Mutating a nanobody against an ABM domain-containing protein

The starting design was a nanobody that lay across helices, a loop and a strand of its target, a eukaryotic ABM domain-containing protein. All structures and binding outcomes described here were predicted by computer, and none was measured.

Target sequence: MVYTLTVHLYANEDPESIPRIKAKLIEASRVYKQDKETVDWIVMQDVHDPRAFTIVERFEQESSQKYHLENPYWKTFDPYVVPLLGKPMDLRRHEELDISKEVKVPA

Starting nanobody: QVQLVESGGGLVQAGGSLRLSCAASGFTIDSGLTAWYRQAPGKEREWVAAIFGDDGLTKYADSVKGRFTISRDNAKNTVYLQMNSLKPEDTAVYYCYVLRLDQYWGQGTQVTVSA

Computed backbone of the complex, before any changes:
Amino acid sequence: MVYTLTVHLYANEDPESIPRIKAKLIEASRVYKQDKETVDWIVMQDVHDPRAFTIVERFEQESSQKYHLENPYWKTFDPYVVPLLGKPMDLRRHEELDISKEVKVPA
Amino acid sequence: QVQLVESGGGLVQAGGSLRLSCAASGFTIDSGLTAWYRQAPGKEREWVAAIFGDDGLTKYADSVKGRFTISRDNAKNTVYLQMNSLKPEDTAVYYCYVLRLDQYWGQGTQVTVSA
């Protein structure tokens, strides 16, 4: 079952933070999406608020996260990004719902 | 499971100093990011300082740079925030924060700086 994280990032008020976060997220996506058992590592910027970014991290299963954790890239990512944020990351964990079969929606 | 316990807060006059401690369990402080955040009344929680990885790289918010020092004692699995030259605007609840796979927060310790 695909195991998915959503991470919401919000840039601080320094105008340089937006382009720095954007560039770092693009680099991170290219690195992390290559990790073993990673379905995708998607990075996005809000269409209305340029300070708002979202990461969607999709793994083949919950245990697949170990390969992401073993990637030393975090040592360059976290120290770069954390100082650029205006508030703590909002990180949520999900099991992707199976839509391959029809279901009846309860009344 | 990760547990974080802050201590060392209190009331101090402007220009004074305090040292905050964050004792960690269930997490080795040299294996991820450990940080301090603070929240003043009516404001959002803001980042103050962080210490990263086994090399102990440190980073600071501009508002505290040169006045605050983050450090750690690996033997005690504890992170410290030395706060010097304190100002009334430093008044806040200070939170210990850890990021490795999940986010973990301490309960917070109050720091009050009187004029």

Residues are numbered sequentially along each chain, without an antibody numbering scheme. The binder's CDR2 residues F52, L57 and K59, with framework W47, covered a helical patch formed by target D78, P79, V82 and P83. Framework Y37 and W105 rested against target loop residue P88. In CDR3, L99 and Q103 met target M89, R100 and L101 reached target L69, and D102 formed a salt bridge with target R93. Each mutant was built from and compared with the best design so far, called the reference.

The first mutant combined K59G in CDR2 with L99Y in CDR3. K59 had leaned on target P83, and L99 on target M89. In this variant, predicted recognition of the target was poorer than in the reference. G59 made no lasting contact, while Y99 lay against target L91. Elsewhere, binder F52 reached target W74 and binder D55 paired with target K75. These gains may not have repaid the lost packing, though either mutation could have been responsible.

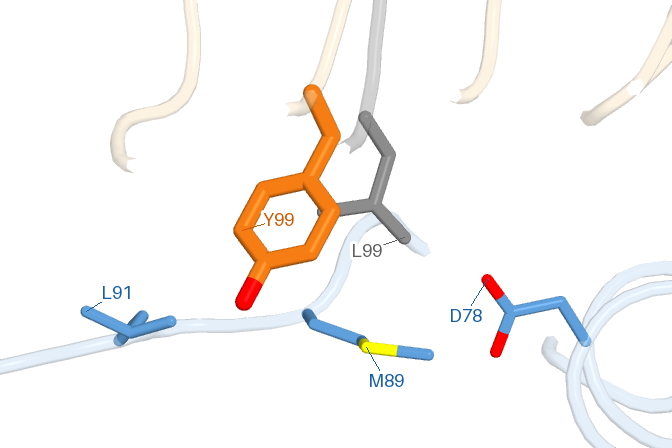
L99Y beside target D78, M89 and L91, with the old side chain in gray, the new one in orange and target residues in blue. The close-ups each come from a single predicted structure, whose polar contacts are dashed; some don't hold up in repeat predictions, and the text doesn't count them.

Next came F52L with R100K. F52 had covered target D78 and P79, while R100 had touched target W74 and hydrogen-bonded to the backbone of target L69. With these mutations, the modelled hold on the target loosened. L52 met target W74, K75 and P79, but K100 found no regular partner. Binder L33 gained target D78 and P79, and binder L57 left P79. Lysine kept the charge but perhaps could not replace arginine's flat, hydrogen-bonding guanidinium group, although its effect was not separated from the leucine's.

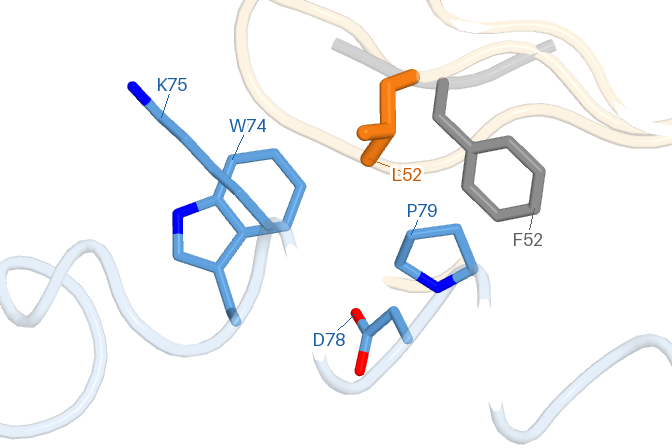
F52L with target W74, K75, D78 and P79.

I29V in CDR1 and D55E in CDR2 changed residues that had no sustained contact with the target. Versus the reference, the pair was predicted to bind better, and it became the new reference. V29 stayed out of contact, E55 grazed target K75, and framework R45 settled against target P88. The longer glutamate may have brought its negative charge nearer that lysine, but so faint a contact is a thin explanation.

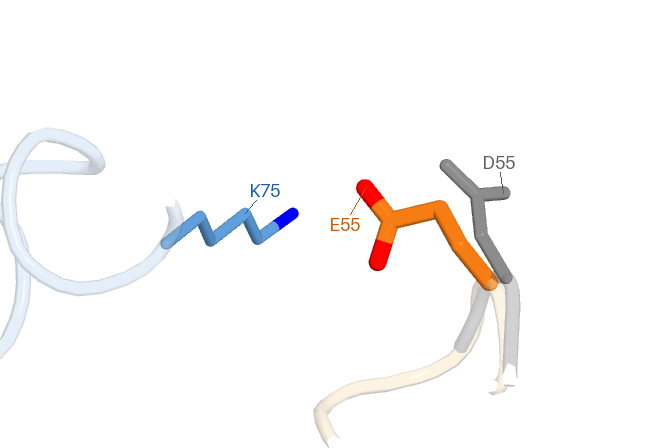
D55E with target K75.

F52L was then made alone, removing the ring that lay on target D78 and P79. For this binder, the computed association was disfavored relative to the reference. L52 again met target W74, K75 and P79, binder L33 gained D78 and P79, and binder L57 lost P79. Binder K59 added a hydrogen bond to that proline's backbone. Aromatic faces stack well on proline rings, which may be why leucine's wider reach did not compensate.

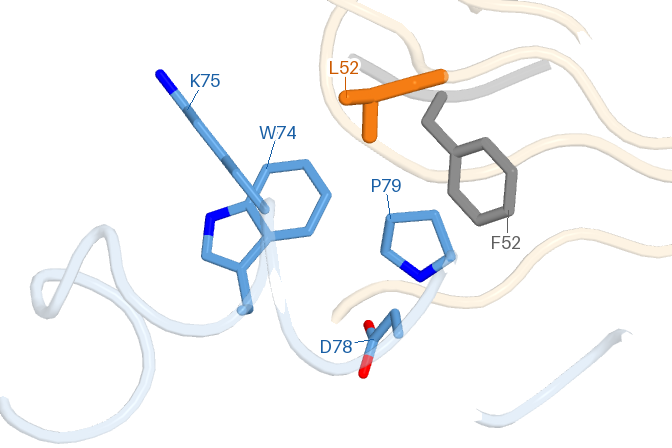
The single mutation F52L among target W74, K75, D78 and P79.

Another mutant joined L57K to L101Y. L57 had rested on target P79, while L101 by now lay against target Q65 and L69, with its backbone hydrogen-bonded to target R93. The prediction was a better binder, and both mutations were carried forward. Y101 kept the leucine's contacts, added a hydrogen bond to Q65 and pressed against R93. K57 let go of the target, and binder F52 lost target D78. However, binder L33 now covered target D78 and P79, and binder K59 bonded to the P79 backbone. The gain could have come from tyrosine suiting a partly polar site, from the rearrangement around P79, or from both.

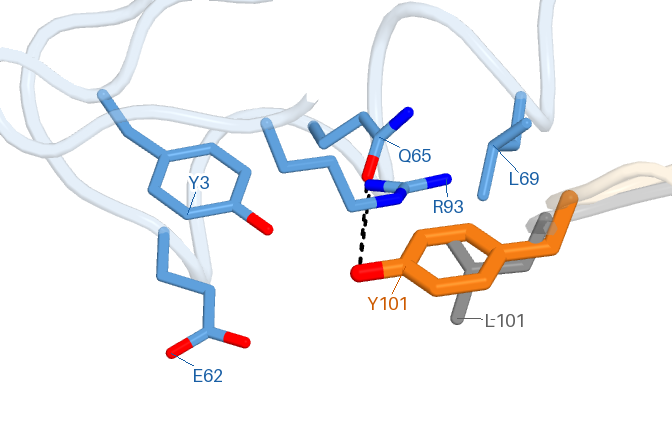
L101Y with target Y3, E62, Q65, L69 and R93.

T58I altered a CDR2 threonine with no regular partner on the target. In this variant, predicted recognition was far poorer than in the reference. I58 had no partner either, and binder L33 lost its contact with target P79. That small change hardly explains so large a drop.

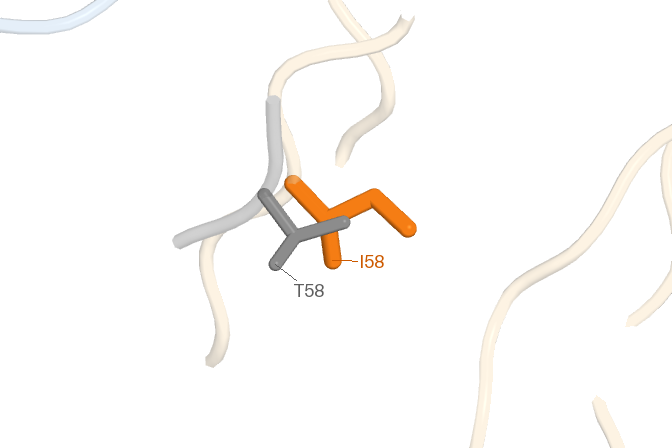
T58I, with no target residue near enough to be drawn.

F52L was tried again in the updated reference, where the phenylalanine touched only target P79. With the leucine, the computed hold on the target loosened. L52 contacted target W74, K75 and P79, and binder D54 also reached K75. The same result in a different background strengthened the inference that an aromatic ring suited this spot.

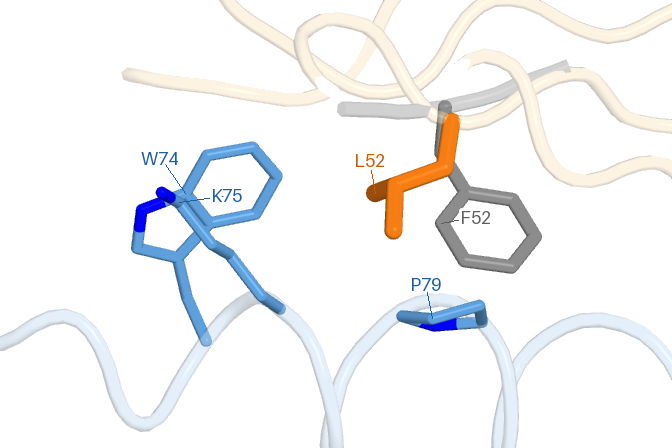
F52L beside target W74, K75 and P79.

L99F and Q103L were made together in CDR3. L99 now sat against target D78 and M89, while Q103 lay on M89 and hydrogen-bonded to its backbone. Versus the reference, this mutant was expected to bind far worse. It could not be placed reliably on the target, so no new contacts could be read. Leucine cannot make glutamine's side-chain hydrogen bond, and phenylalanine may have been too bulky at position 99.

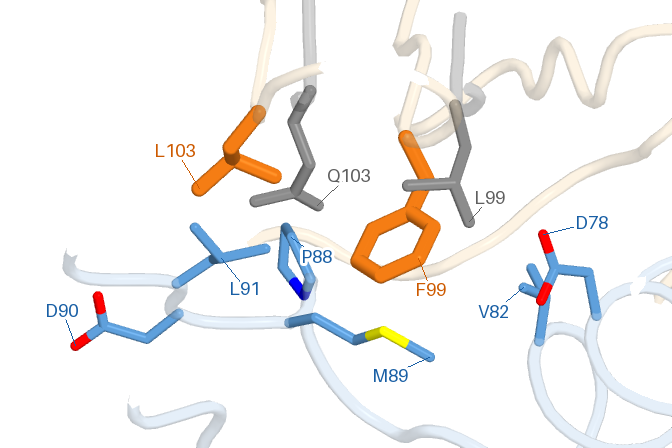
L99F and Q103L with target D78, V82, P88, M89, D90 and L91.

L99Y with Y101Q replaced the leucine on target D78 and M89 and the tyrosine on target Q65, L69 and R93. For the binder carrying both, predicted association was strongly disfavored relative to the reference. No dependable bound arrangement emerged. Tyrosine at 99 had also featured in the first mutant, which cast suspicion on it without clearing the glutamine.

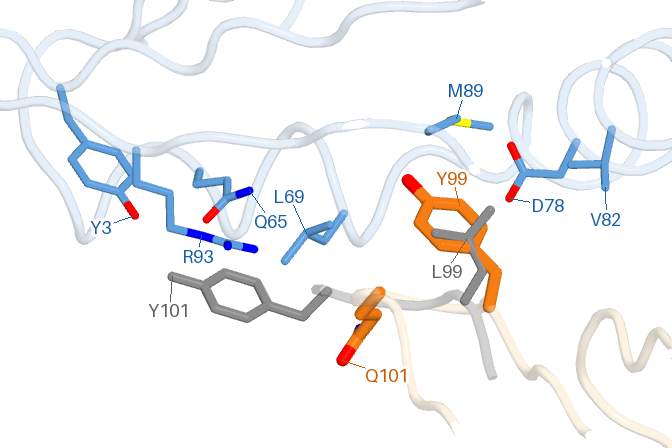
Y101Q and L99Y with target Q65, L69, D78, M89 and R93 among the surrounding residues.

Y97D and L99I changed a CDR3 tyrosine that only brushed target M89, along with the leucine on target D78 and M89. The computed result was a much worse binder, whose position on the target was uncertain. A charge beside the nonpolar methionine may have been costly, or isoleucine, which branches closer to the backbone, may have fitted poorly.

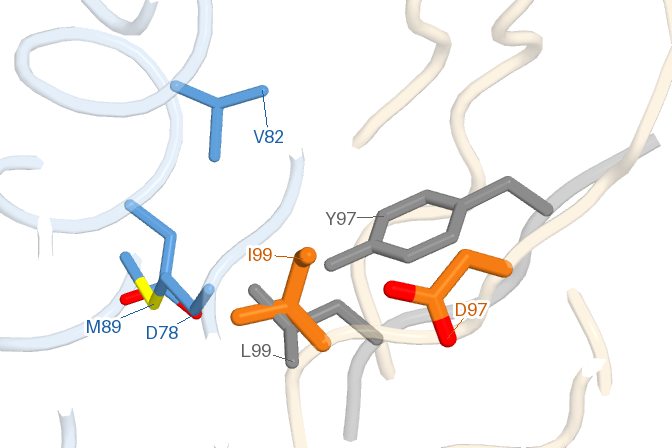
L99I and Y97D with target D78, V82 and M89.

T34V in CDR1 was paired with T58I, and neither threonine had been in steady contact with the target. In this variant, predicted recognition was about equal to that of the reference, which was retained. Neither new side chain engaged the target. Since T58I alone had fared so badly, valine at 34 apparently offset it, perhaps within the nanobody's own fold, though the contacts did not show how.

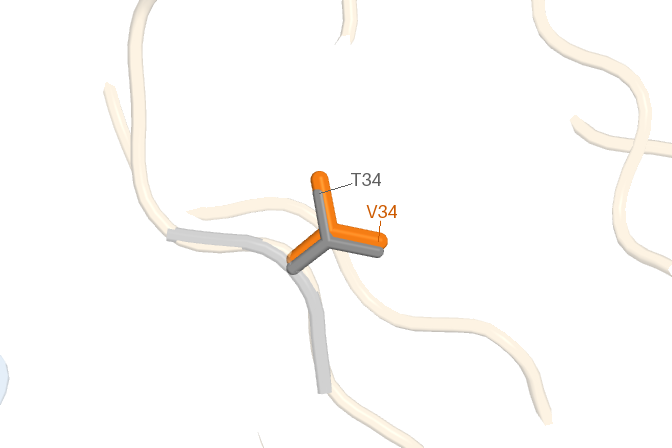
T34V, with no target residue within drawing range.

K59Y replaced the lysine that lay along target P79 and hydrogen-bonded to its backbone. With this mutation, the modelled hold loosened sharply. Y59 still touched P79, but the hydrogen bond was gone. Binder F52 gained target K75 and binder R100 gained target W74, to no avail. A flexible lysine could probably bring its amino group to the backbone carbonyl in a way that a rigid ring could not imitate.

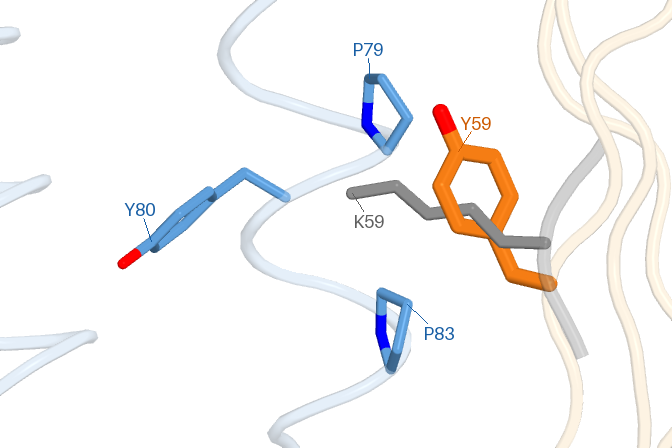
K59Y with target P79, Y80 and P83.

Y101D exchanged the tyrosine that touched target Q65, L69 and R93 for a small acidic residue. Versus the reference, it was predicted to bind better, and it became the new reference. D101 stayed against L69 and used its backbone to hydrogen-bond with Q65 and R93. The ring was evidently dispensable. A short side chain may have let the backbone settle closer, and a negative charge may have suited the neighborhood of R93, although D101 formed no salt bridge.

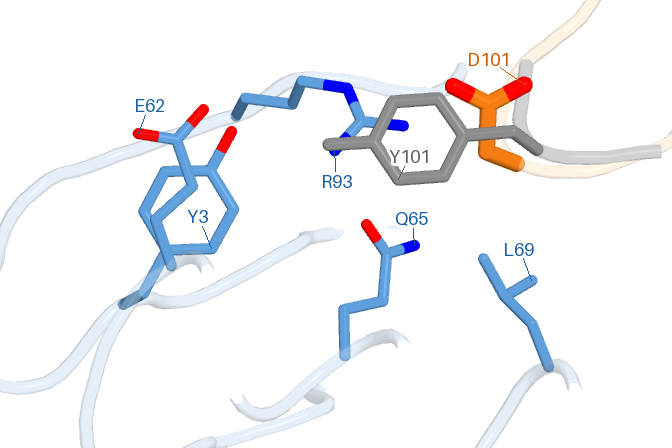
Y101D with target Y3, E62, Q65, L69 and R93.

L33Y in CDR1 was combined with Q103L. L33 had covered target D78 and P79, and Q103 had held target M89 by packing and a hydrogen bond. For this binder, computed association was heavily disfavored relative to the reference, and no trustworthy placement was found. Tyrosine may have crowded the target helix, or losing the glutamine's hydrogen bond may have been enough.

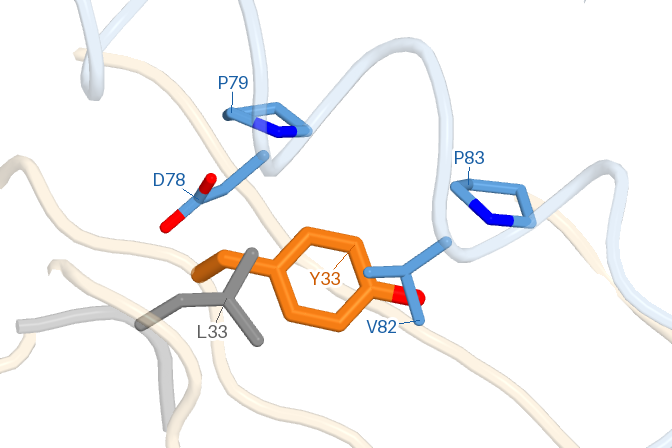
L33Y with target D78, P79, V82 and P83.

L99G and Q103G removed side chains that met target M89 and, in the leucine's case, target D78. The prediction was a far worse binder with no well-defined position on the target. Glycine offers almost nothing to pack with and frees the backbone, so CDR3 probably lost both surface and shape.

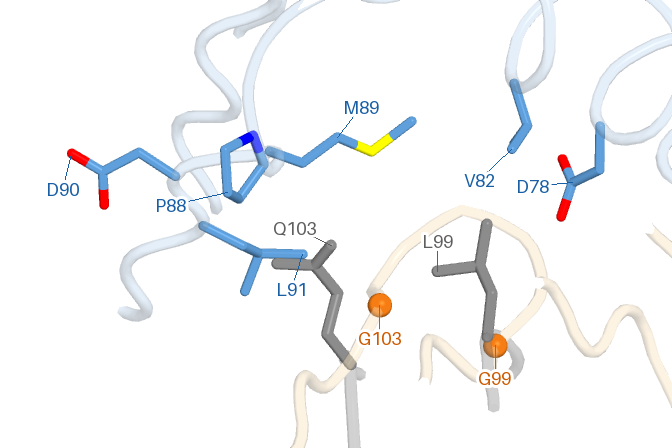
Q103G and L99G with target D78, V82, P88, M89, D90 and L91.

R100N changed a CDR3 arginine that by this stage only skimmed target L69. In this variant, modelled recognition roughly matched that of the reference, and the arginine was kept. N100 touched L69 just as lightly, suggesting that neither length nor positive charge mattered much here in this background.

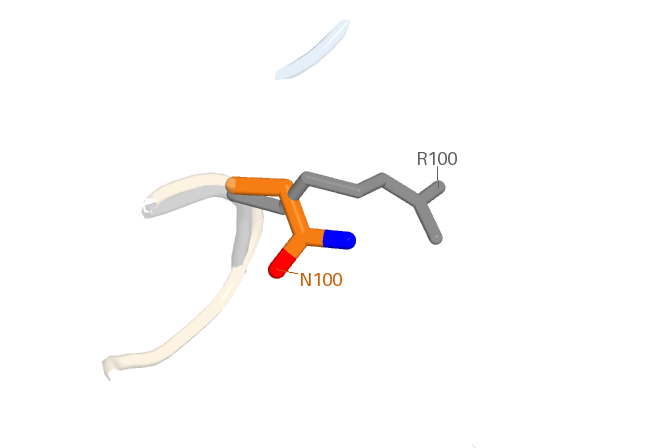
R100N, with no target residue close enough to appear.

L99P was made with D101E. L99 had rested on target D78 and M89, while D101 had touched target L69 and bonded through its backbone to target Q65 and R93. With these mutations, the predicted hold loosened greatly. P99 kept only D78, E101 kept L69 and R93 but lost Q65, and binder Q103 came away from M89 altogether. Proline may have bent CDR3 off the target loop, though the longer glutamate could have contributed.

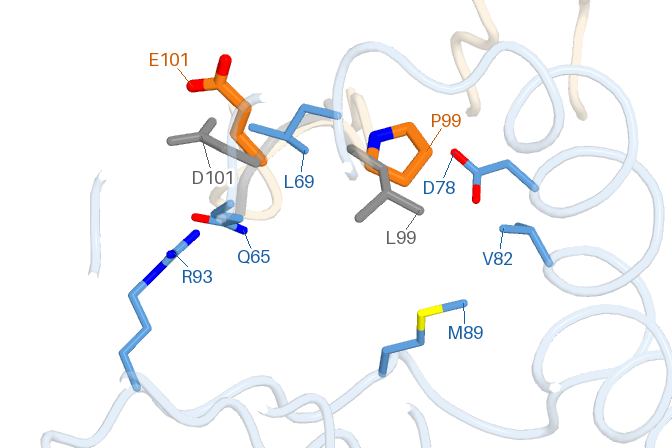
D101E and L99P with target Q65, L69, D78, V82, M89 and R93.

The best design overall was therefore the Y101D mutant, which differed from the start by I29V, D55E, L57K and L101D. It was predicted to bind far better than the starting nanobody, and its interface was modelled with confidence.

Final nanobody: QVQLVESGGGLVQAGGSLRLSCAASGFTVDSGLTAWYRQAPGKEREWVAAIFGDEGKTKYADSVKGRFTISRDNAKNTVYLQMNSLKPEDTAVYYCYVLRDDQYWGQGTQVTVSA

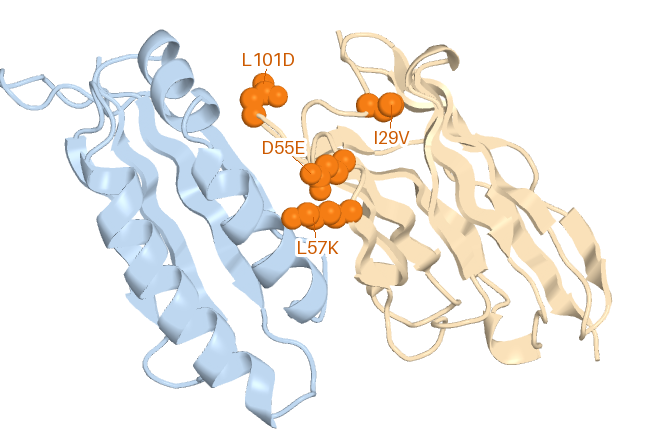
The whole final complex, with the target in pale blue, the binder in pale orange and the side chains that differ from the start as orange spheres.

Against the target's helical patch, the predictions favored aromatic F52 on P79 and a lysine at binder position 59 able to bond to that proline's backbone. These were supported by binder L33 on target D78 and P79 and binder W47 on target V82 and P83. At the target loop, framework Y37, R45 and W105 surrounded P88, and framework E44 met K87, although none of these framework residues was varied. In CDR3, the favored design kept leucine at 99 and a hydrogen-bonding glutamine at 103 against target M89, a small aspartate at 101 with its backbone bonded to target Q65 and R93, and acidic D102 paired with R93.

The predictions argued against leucine at binder position 52, tyrosine at 59 and isoleucine at 58 on its own. Every mutant that altered binder L99 or Q103 also fared worse, so both are best left in place, with the caution that neither was ever changed alone. Binder position 100 tolerated asparagine, and position 101 appeared to reward a well-placed backbone more than a large side chain.